Client: The target is a stress-response A/B barrel domain-containing protein from bacteria: MFIHSVYFWLKPALSAQDHQTFLEGIASLTEIETVAHGYWGKPAATDRPIIEKGYSYGLVLVFKDQEAHDAYQVDPVHDLFRERCSPFWNRVTIFDTVQEA

The starting minibinder is: SARFLVELDGREYDVFDFISEDEADLRPLAEEYAAERQAGEDPSDELIVALIVALQRYAKRLPPDSLRARVFRAAARAASRQYHRQKEERRRRQ

Here is the predicted structure of the unmutated complex.
């Protein structure tokens, strides 16, 4: 499996409407045909020094393989999300992980 | 009225024959899309993407080998090709 983990640091002064647009955008990504499983949410209430908690939202998408992930990257739903929502964040960090056999 | 035609296994289907009342948000999106295409207009990126999201969502709720699910997925792929065609056309104008 190919696991695509994305963490967004949103701009602090987003309007309620822009924030809602971002959340609708994240949710729409989980509907893309090649996404096997999709999860998103806020940082968990955990409090150890090694835990990254500075992000606003995390998104985890599971794909069957890298080909499915590559198809996601060019899907119109993903393309419009980047175009409309990229102004809403200061930073994105991505971890792409291949499941060991 | 405008039609929304897709091909599966060499056979043509009208997507509107497969939309039920349980997919209440799907019909208006498909109608606006099909009307704009019949008129020779380019549907907005937002309309195309909303249509794709709805088609994919409802297809996932159906038995995966059902004709309805296959028609909805074929419609989503056709809308995706239209999105990319419009994006390519805009790129050439620049």
């Amino acid at each position: 499996m190919f696991i695509h983990s994305v963490y967004f640091w949103l701009k602090p002064a987003l309007s309620a409407q822009d924030h809602q647009t971002f959340l609708e955008g994240i949710a729409s990504l989980t509907e893309i045909e090649t996404v096997a499983h999709g999860y998103w949410g806020k940082p968990a209430a955990t409090d150890r020094p090694i835990i990254e908690k500075g992000y606003s939202y995390g998104l985890v998408l599971v794909f069957k393989d890298q080909e499915a992930h590559d198809a996601y990257q060019v899907d119109p739903v993903h393309d419009l999300f980047r175009e409309r929502c990229s102004p809403f964040w200061n930073r994105v960090t991505i971890f792409d992980t291949v499941q060991e056999a | 009225s405008a039609r929304f035609l897709v091909e599966l296994d060499g056979r043509e289907y009208d997507v509107f024959d497969f939309i039920s009342e349980d997919e209440a948000d799907l019909r208006p999106l498909a109608e606006e899309y099909a009307a704009e295409r019949q008129a020779g207009e380019d549907p907005s990126d937002e309309l195309i993407v909303a249509l794709i999201v709805a088609l994919q969502r409802y297809a996932k709720r159906l038995p995966p080998d059902s004709l309805r699910a296959r028609v909805f997925r074929a419609a989503a792929r056709a809308a995706s090709r239209q999105y990319h065609r419009q994006k390519e056309e805009r790129r050439r104008r620049q």

Consultant: Every structure and outcome here reflects a computer prediction of the interface rather than a lab measurement.

Client: In binder helix 2, R57 forms a salt bridge with target E31; in helix 3, S80 rests against target P76. With R57->W + S80->P, would the complex be more or less stable?

Consultant: Much less stable, by prediction. No reliable pose emerges. Tryptophan removes the charge and proline probably disrupts the helix, so either could be responsible.

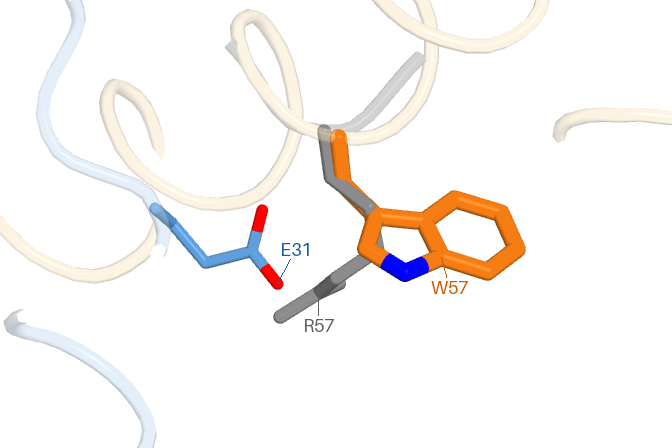
R57->W overlaid on the earlier pose near target E31, with the old side chain gray, the new orange and target residues blue. Here and below, any dashes link polar atoms that lie close in one sampled model; the text goes by what most predictions agree on, which may be fewer bonds.

Client: K60 in helix 2 hydrogen-bonds to the target's T30 backbone, and K87 in helix 3 pairs with target D79. Does K60->Y + K87->A do anything to binding?

Consultant: Yes, it greatly weakens predicted binding. The binder has no convincing placement, perhaps because two positive charges disappear opposite an acidic surface.

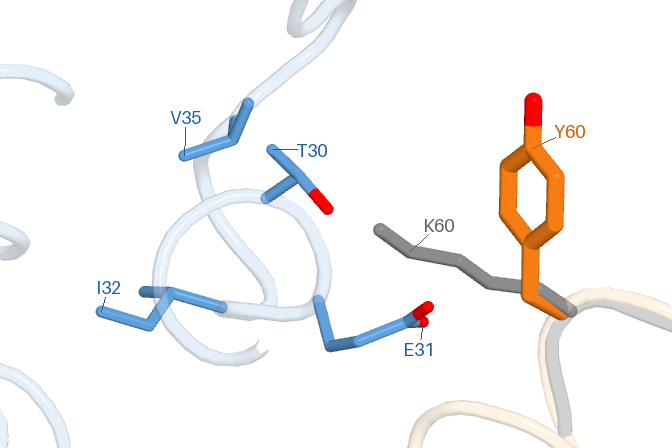
K60->Y overlaid on the earlier pose near target T30 and E31.

Client: Does K60->T + R73->P raise, lower or preserve binding? R73, in helix 3, only grazes target E33.

Consultant: It lowers predicted binding. T60 makes no lasting contact, P73 still grazes, and binder R57 stops resting on target E31. Threonine is probably too short, and proline may strain the helix.

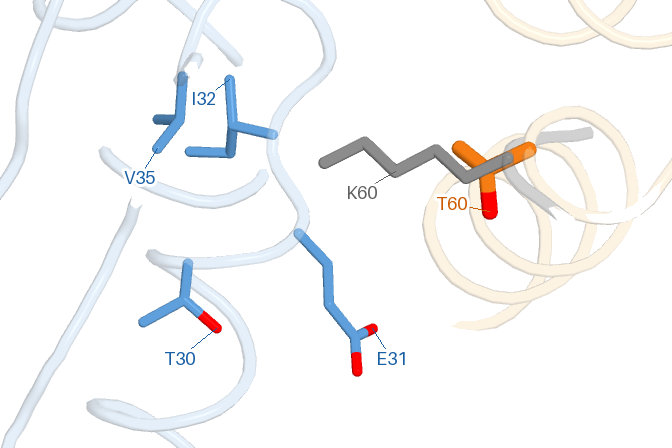
K60->T near target T30, I32 and V35.

Client: H84 in helix 3 touches target P76 and bonds to the V74 backbone. Is binding enhanced by K60->R + H84->N?

Consultant: Yes, predicted binding is enhanced, and this becomes the working design. R60 forms a salt bridge with target E31 and bonds to the I32 and V35 backbones, while N84 only brushes target P76. The added grip on the target's loop may outweigh that loss, though the swaps aren't separated.

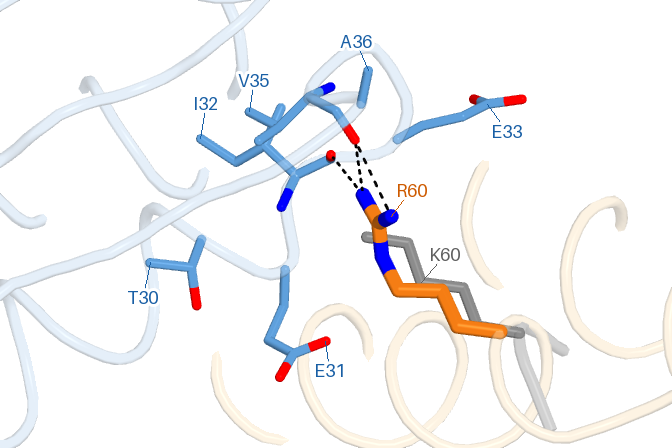
K60->R near target E31, I32 and V35.

Client: Y83 in helix 3 lies against target P76 and hydrogen-bonds to D79. Would binding suffer with R60->K + Y83->F?

Consultant: Yes, predicted binding suffers badly. K60 bonds to the target backbone without the salt bridge, F83 keeps the packing without the hydrogen bond, and binder K87 loses a bridge to target E83. These polar losses probably add up.

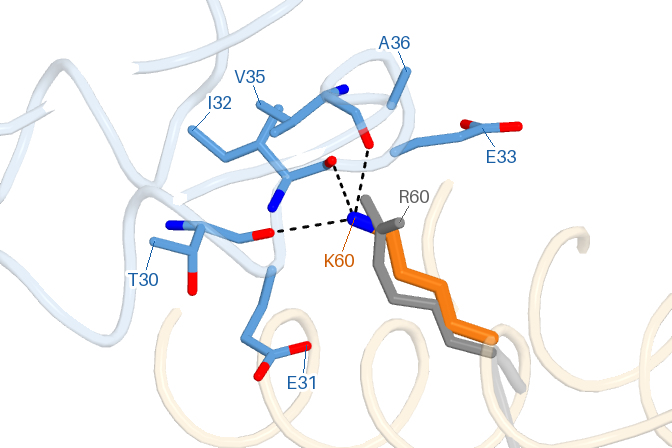
R60->K near target T30, E31 and V35.

Client: E46 in helix 2 pairs with target R84. Would E46->L + Y83->L make the complex more or less stable?

Consultant: Far less stable in the model, with no dependable pose. A likely reason is that leucines can supply neither that salt bridge nor tyrosine's hydrogen bond.

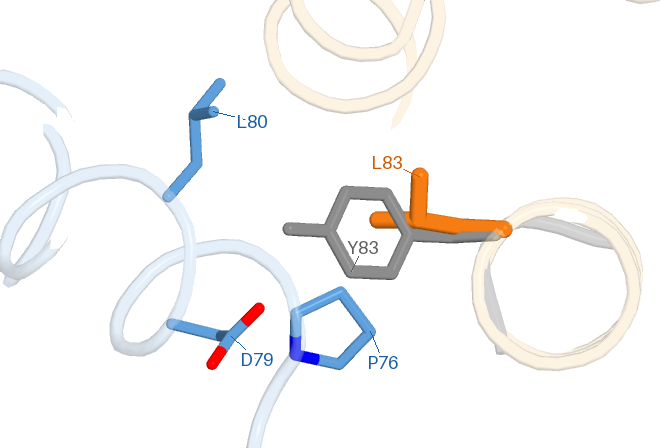
Y83->L overlaid on the earlier pose near target P76, D79 and L80.

Client: In helix 2, D45 touches target L80 near the like-charged E83, and Q56 touches target E33. Does D45->W + Q56->E affect binding at all?

Consultant: Yes, computed binding weakens sharply. W45 hardly reaches target L80, and E56 sits near target E33 and D75, which probably repel it. The salt bridges to target R84 and E83 also go.

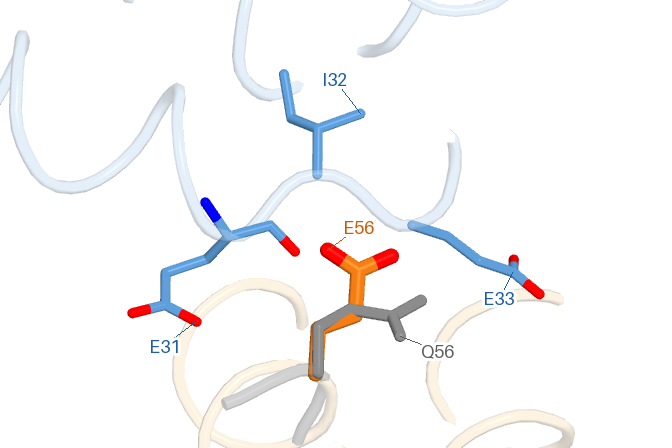
Q56->E near target E31, I32 and E33.

Client: V53 in helix 2 nestles among target S28, E31 and V77. Does D45->W + V53->Q raise, lower or preserve binding?

Consultant: It lowers predicted binding greatly. W45 meets target L80 and E83, but Q53 keeps only V77, and binder E46 and R60 lose their salt bridges. Glutamine may be too long and polar for valine's niche.

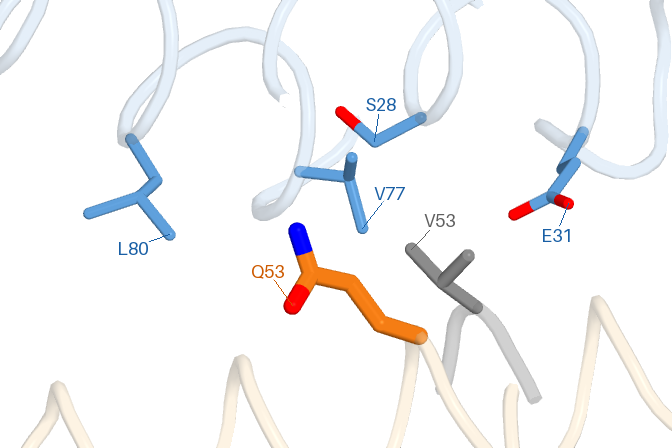
V53->Q near target S28, E31 and V77.

Client: Is binding enhanced by E46->L + R60->K, which replaces the salt-bridge partners of target R84 and E31?

Consultant: No, it is predicted to diminish. L46 leans on target R84, K60 bonds to the target backbone, and binder Q56 gains some packing. That apparently cannot repay the two lost bridges.

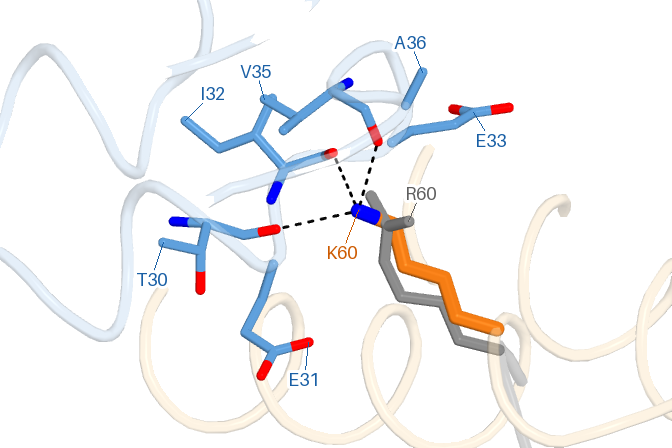
R60->K near target T30, E31 and I32.

Client: Would binding suffer with V53->I + Q56->R, changing the valine in that niche and the glutamine beside target E33?

Consultant: Yes, modelled binding suffers. R56 gains a salt bridge with target D75, but I53 touches only target V77, binder I52 loses that same contact, and R60 loses its backbone bonds. The larger side chains may nudge helix 2 out of position.

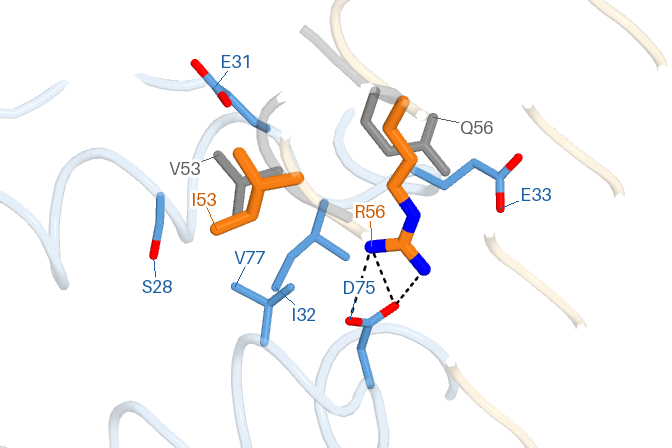
V53->I + Q56->R near target E33, D75 and V77.

Client: Binder R57 and R60 both contact target E31. With R57->H + R60->Y, is the complex more or less stable?

Consultant: Much less stable, the prediction says, and no trustworthy pose remains. Rings probably cannot replace flexible, positive side chains at this acidic spot.

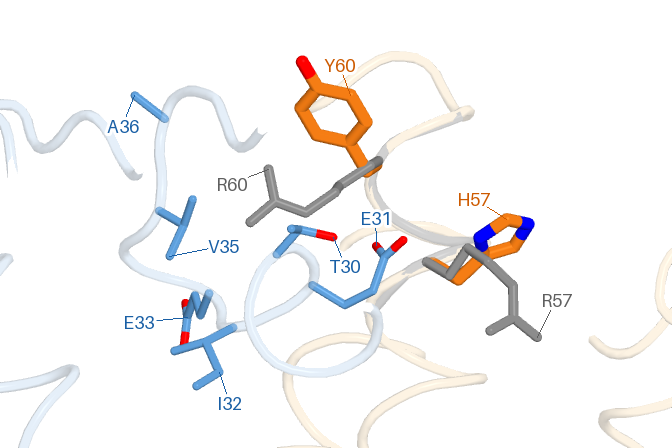
R57->H + R60->Y overlaid on the earlier pose near target E31 and E33.

Client: S20, in a binder loop, has no consistent target contact. Does S20->G + R60->K do anything to binding?

Consultant: Yes, it weakens predicted binding. G20 likewise stays clear, while K60 bonds to the backbone of target T30, I32 and V35. Losing arginine's salt bridge is a plausible cause, though glycine could also loosen the binder.

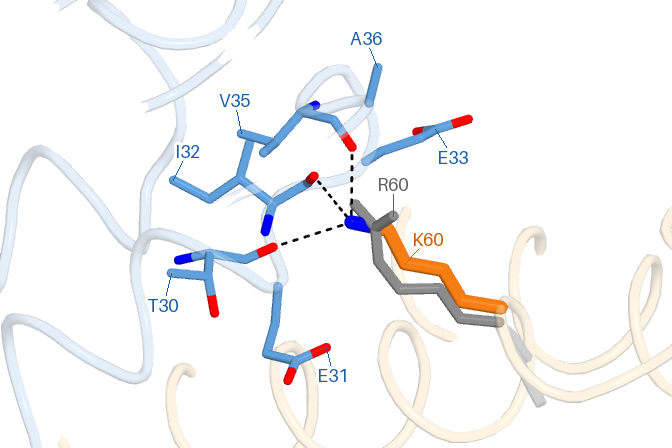
R60->K near target T30, I32 and V35.

Client: Q56 still touches only target E33. Is binding enhanced by Q56->Y + R60->K?

Consultant: Yes, it is predicted to be, and both swaps enter the working design. Y56 spreads across target E31, I32, E33 and D75, hydrogen-bonding to D75. K60 bonds to the target's T30, E31, I32 and V35 backbones, though binder R77 loses its bridge to target E33. Since earlier steps containing R60->K lose ground, tyrosine probably supplies the gain.

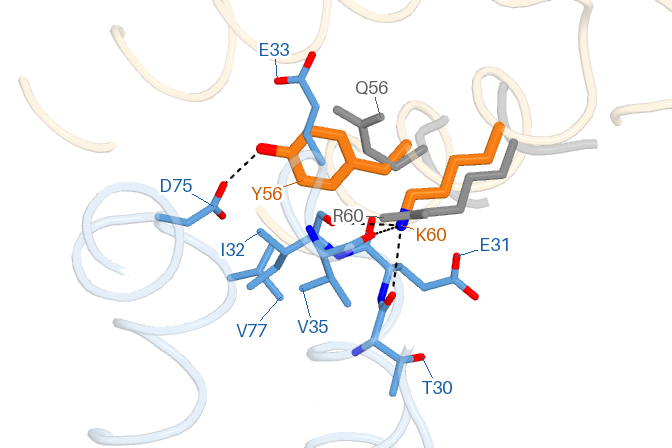
Q56->Y + R60->K near target E31, I32, E33 and D75.

Client: Would binding suffer with Y56->N + S80->W, replacing that tyrosine and the serine against target P76?

Consultant: Yes, it is expected to suffer. W80 covers target V74, D75 and P76. N56 bonds to the target's E31 backbone but leaves I32 and D75, and binder K60 loses some backbone bonds. Tryptophan's extra surface seemingly cannot make up for this.

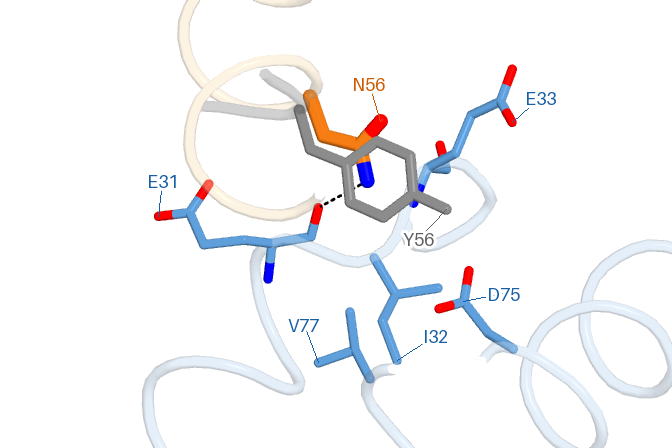
Y56->N near target E31, E33 and D75.

Client: I52 in helix 2 sits on target P76 and V77, and D45 remains near target E83. Would D45->P + I52->L leave the complex more or less stable?

Consultant: More stable, by prediction, so the working design takes both. P45 keeps the contact with target L80, and L52 keeps target P76 and V77. Removing the charge repulsion may help, with proline plausibly tolerated early in a helix, or leucine may simply fit better. This step cannot tell them apart.

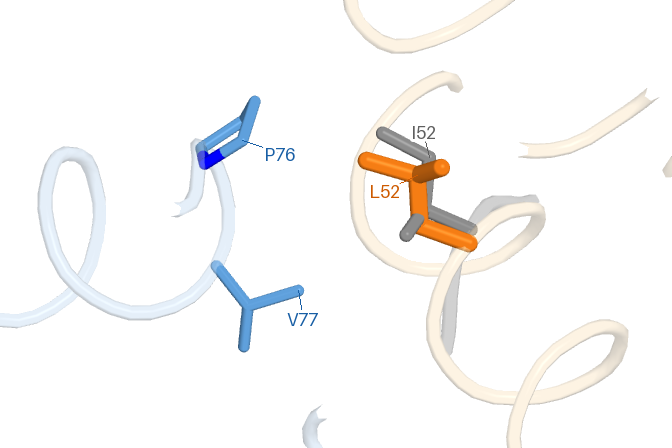
I52->L near target P76 and V77.

Client: Binder Y83 and K87 both hold target D79. Does Y83->D + K87->G change binding at all?

Consultant: Yes, predicted binding weakens severely. D83 touches only target P76, and G87 makes no stable contact. Letting go of target D79 is the likely cost.

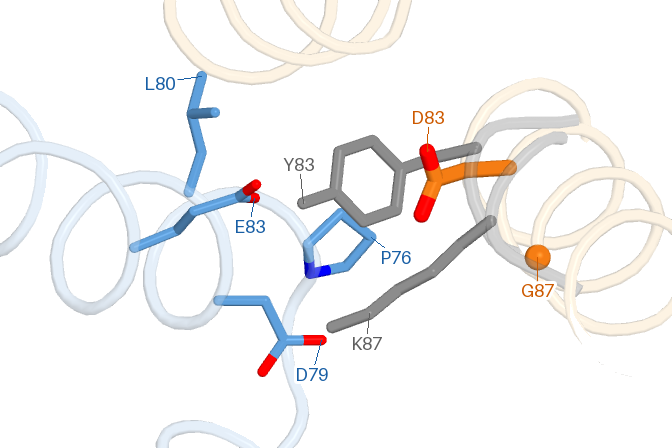
Y83->D + K87->G near target P76 and D79.

Client: V49 in helix 2 rests on target V77 and L80. Does V49->L + K87->E raise, lower or preserve binding?

Consultant: It lowers computed binding steeply. L49 keeps the same partners, while E87 puts a negative charge beside target D79. Turning attraction into repulsion is the likelier culprit.

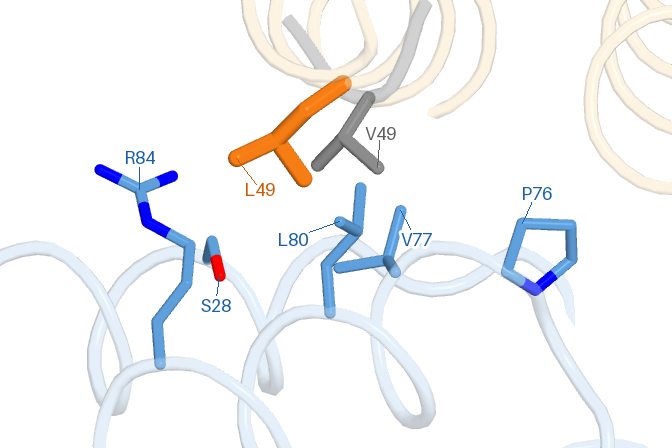
V49->L near target V77 and L80.

Client: L52 lies on target P76 and V77, and Y56 bonds to target D75. Is binding enhanced by L52->F + Y56->W?

Consultant: No, it is greatly diminished in the prediction, with no settled pose. Two bulkier side chains may crowd the interface, but there are no contacts to confirm that.

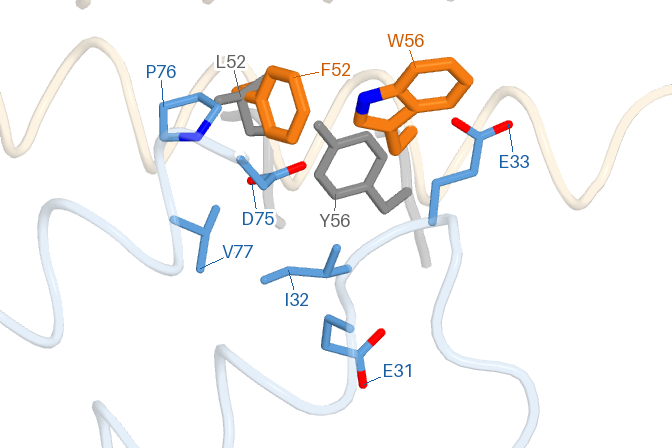
L52->F + Y56->W near target E33, D75, P76 and V77.

Client: K60 now bonds to the target's E31, I32 and V35 backbones. Would binding suffer with Y56->W + K60->R?

Consultant: Yes, predicted binding suffers. R60 keeps those bonds and bridges to target E31, and binder R77 regains target E33. But W56 loses target E31 and D75, and binder P45 leaves target L80. Tyrosine's fit and hydroxyl probably matter more than the added bridges.

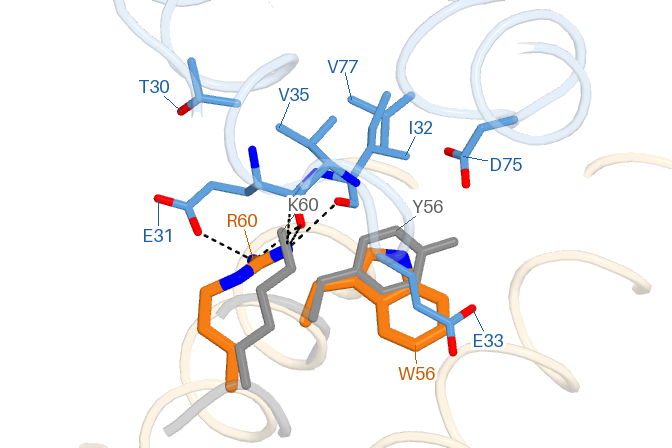
Y56->W + K60->R near target E31, E33 and D75.

Client: Which design comes out best?

Consultant: The one carrying D45->P + I52->L + Q56->Y + H84->N, with lysine restored at 60. It is predicted to bind far better than the start, with a confidently modelled interface: SARFLVELDGREYDVFDFISEDEADLRPLAEEYAAERQAGEDPSPELIVALLVALYRYAKRLPPDSLRARVFRAAARAASRQYNRQKEERRRRQ

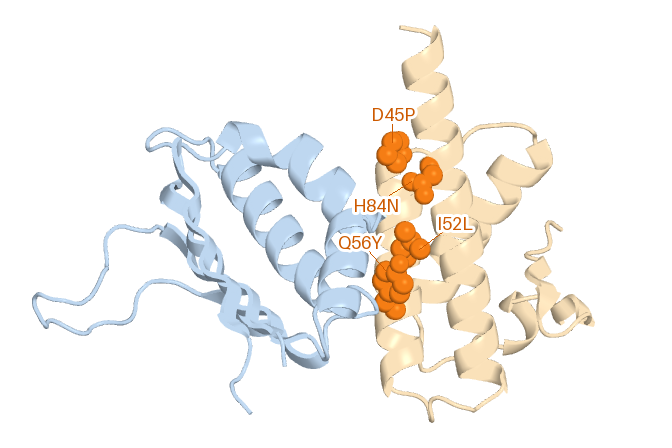
The final complex, with the target pale blue, the binder pale orange and side chains that differ from the start as orange spheres.

Client: What does this target want from a binder?

Consultant: The predictions favor a compact nonpolar center flanked by polar contacts. Binder P45, V49, L52 and V53 cover target P76, V77 and L80. Beside them, tyrosine at 56 spans target E31 to E33 and bonds to D75.

Around that center, they favor arginine at 57 against target E31, and a long positive side chain at 60 to reach the target's loop backbone. Binder E46 pairs with target R84, while Y83 and K87 hold target D79 through a hydroxyl and a positive charge.

They disfavor acids at binder positions 56, 83 and 87, rings at 45, 52, 57 and 60, larger residues at 53, tryptophan at 56, and proline within helix 3. Because the swaps all come in pairs, each single-position preference remains an inference.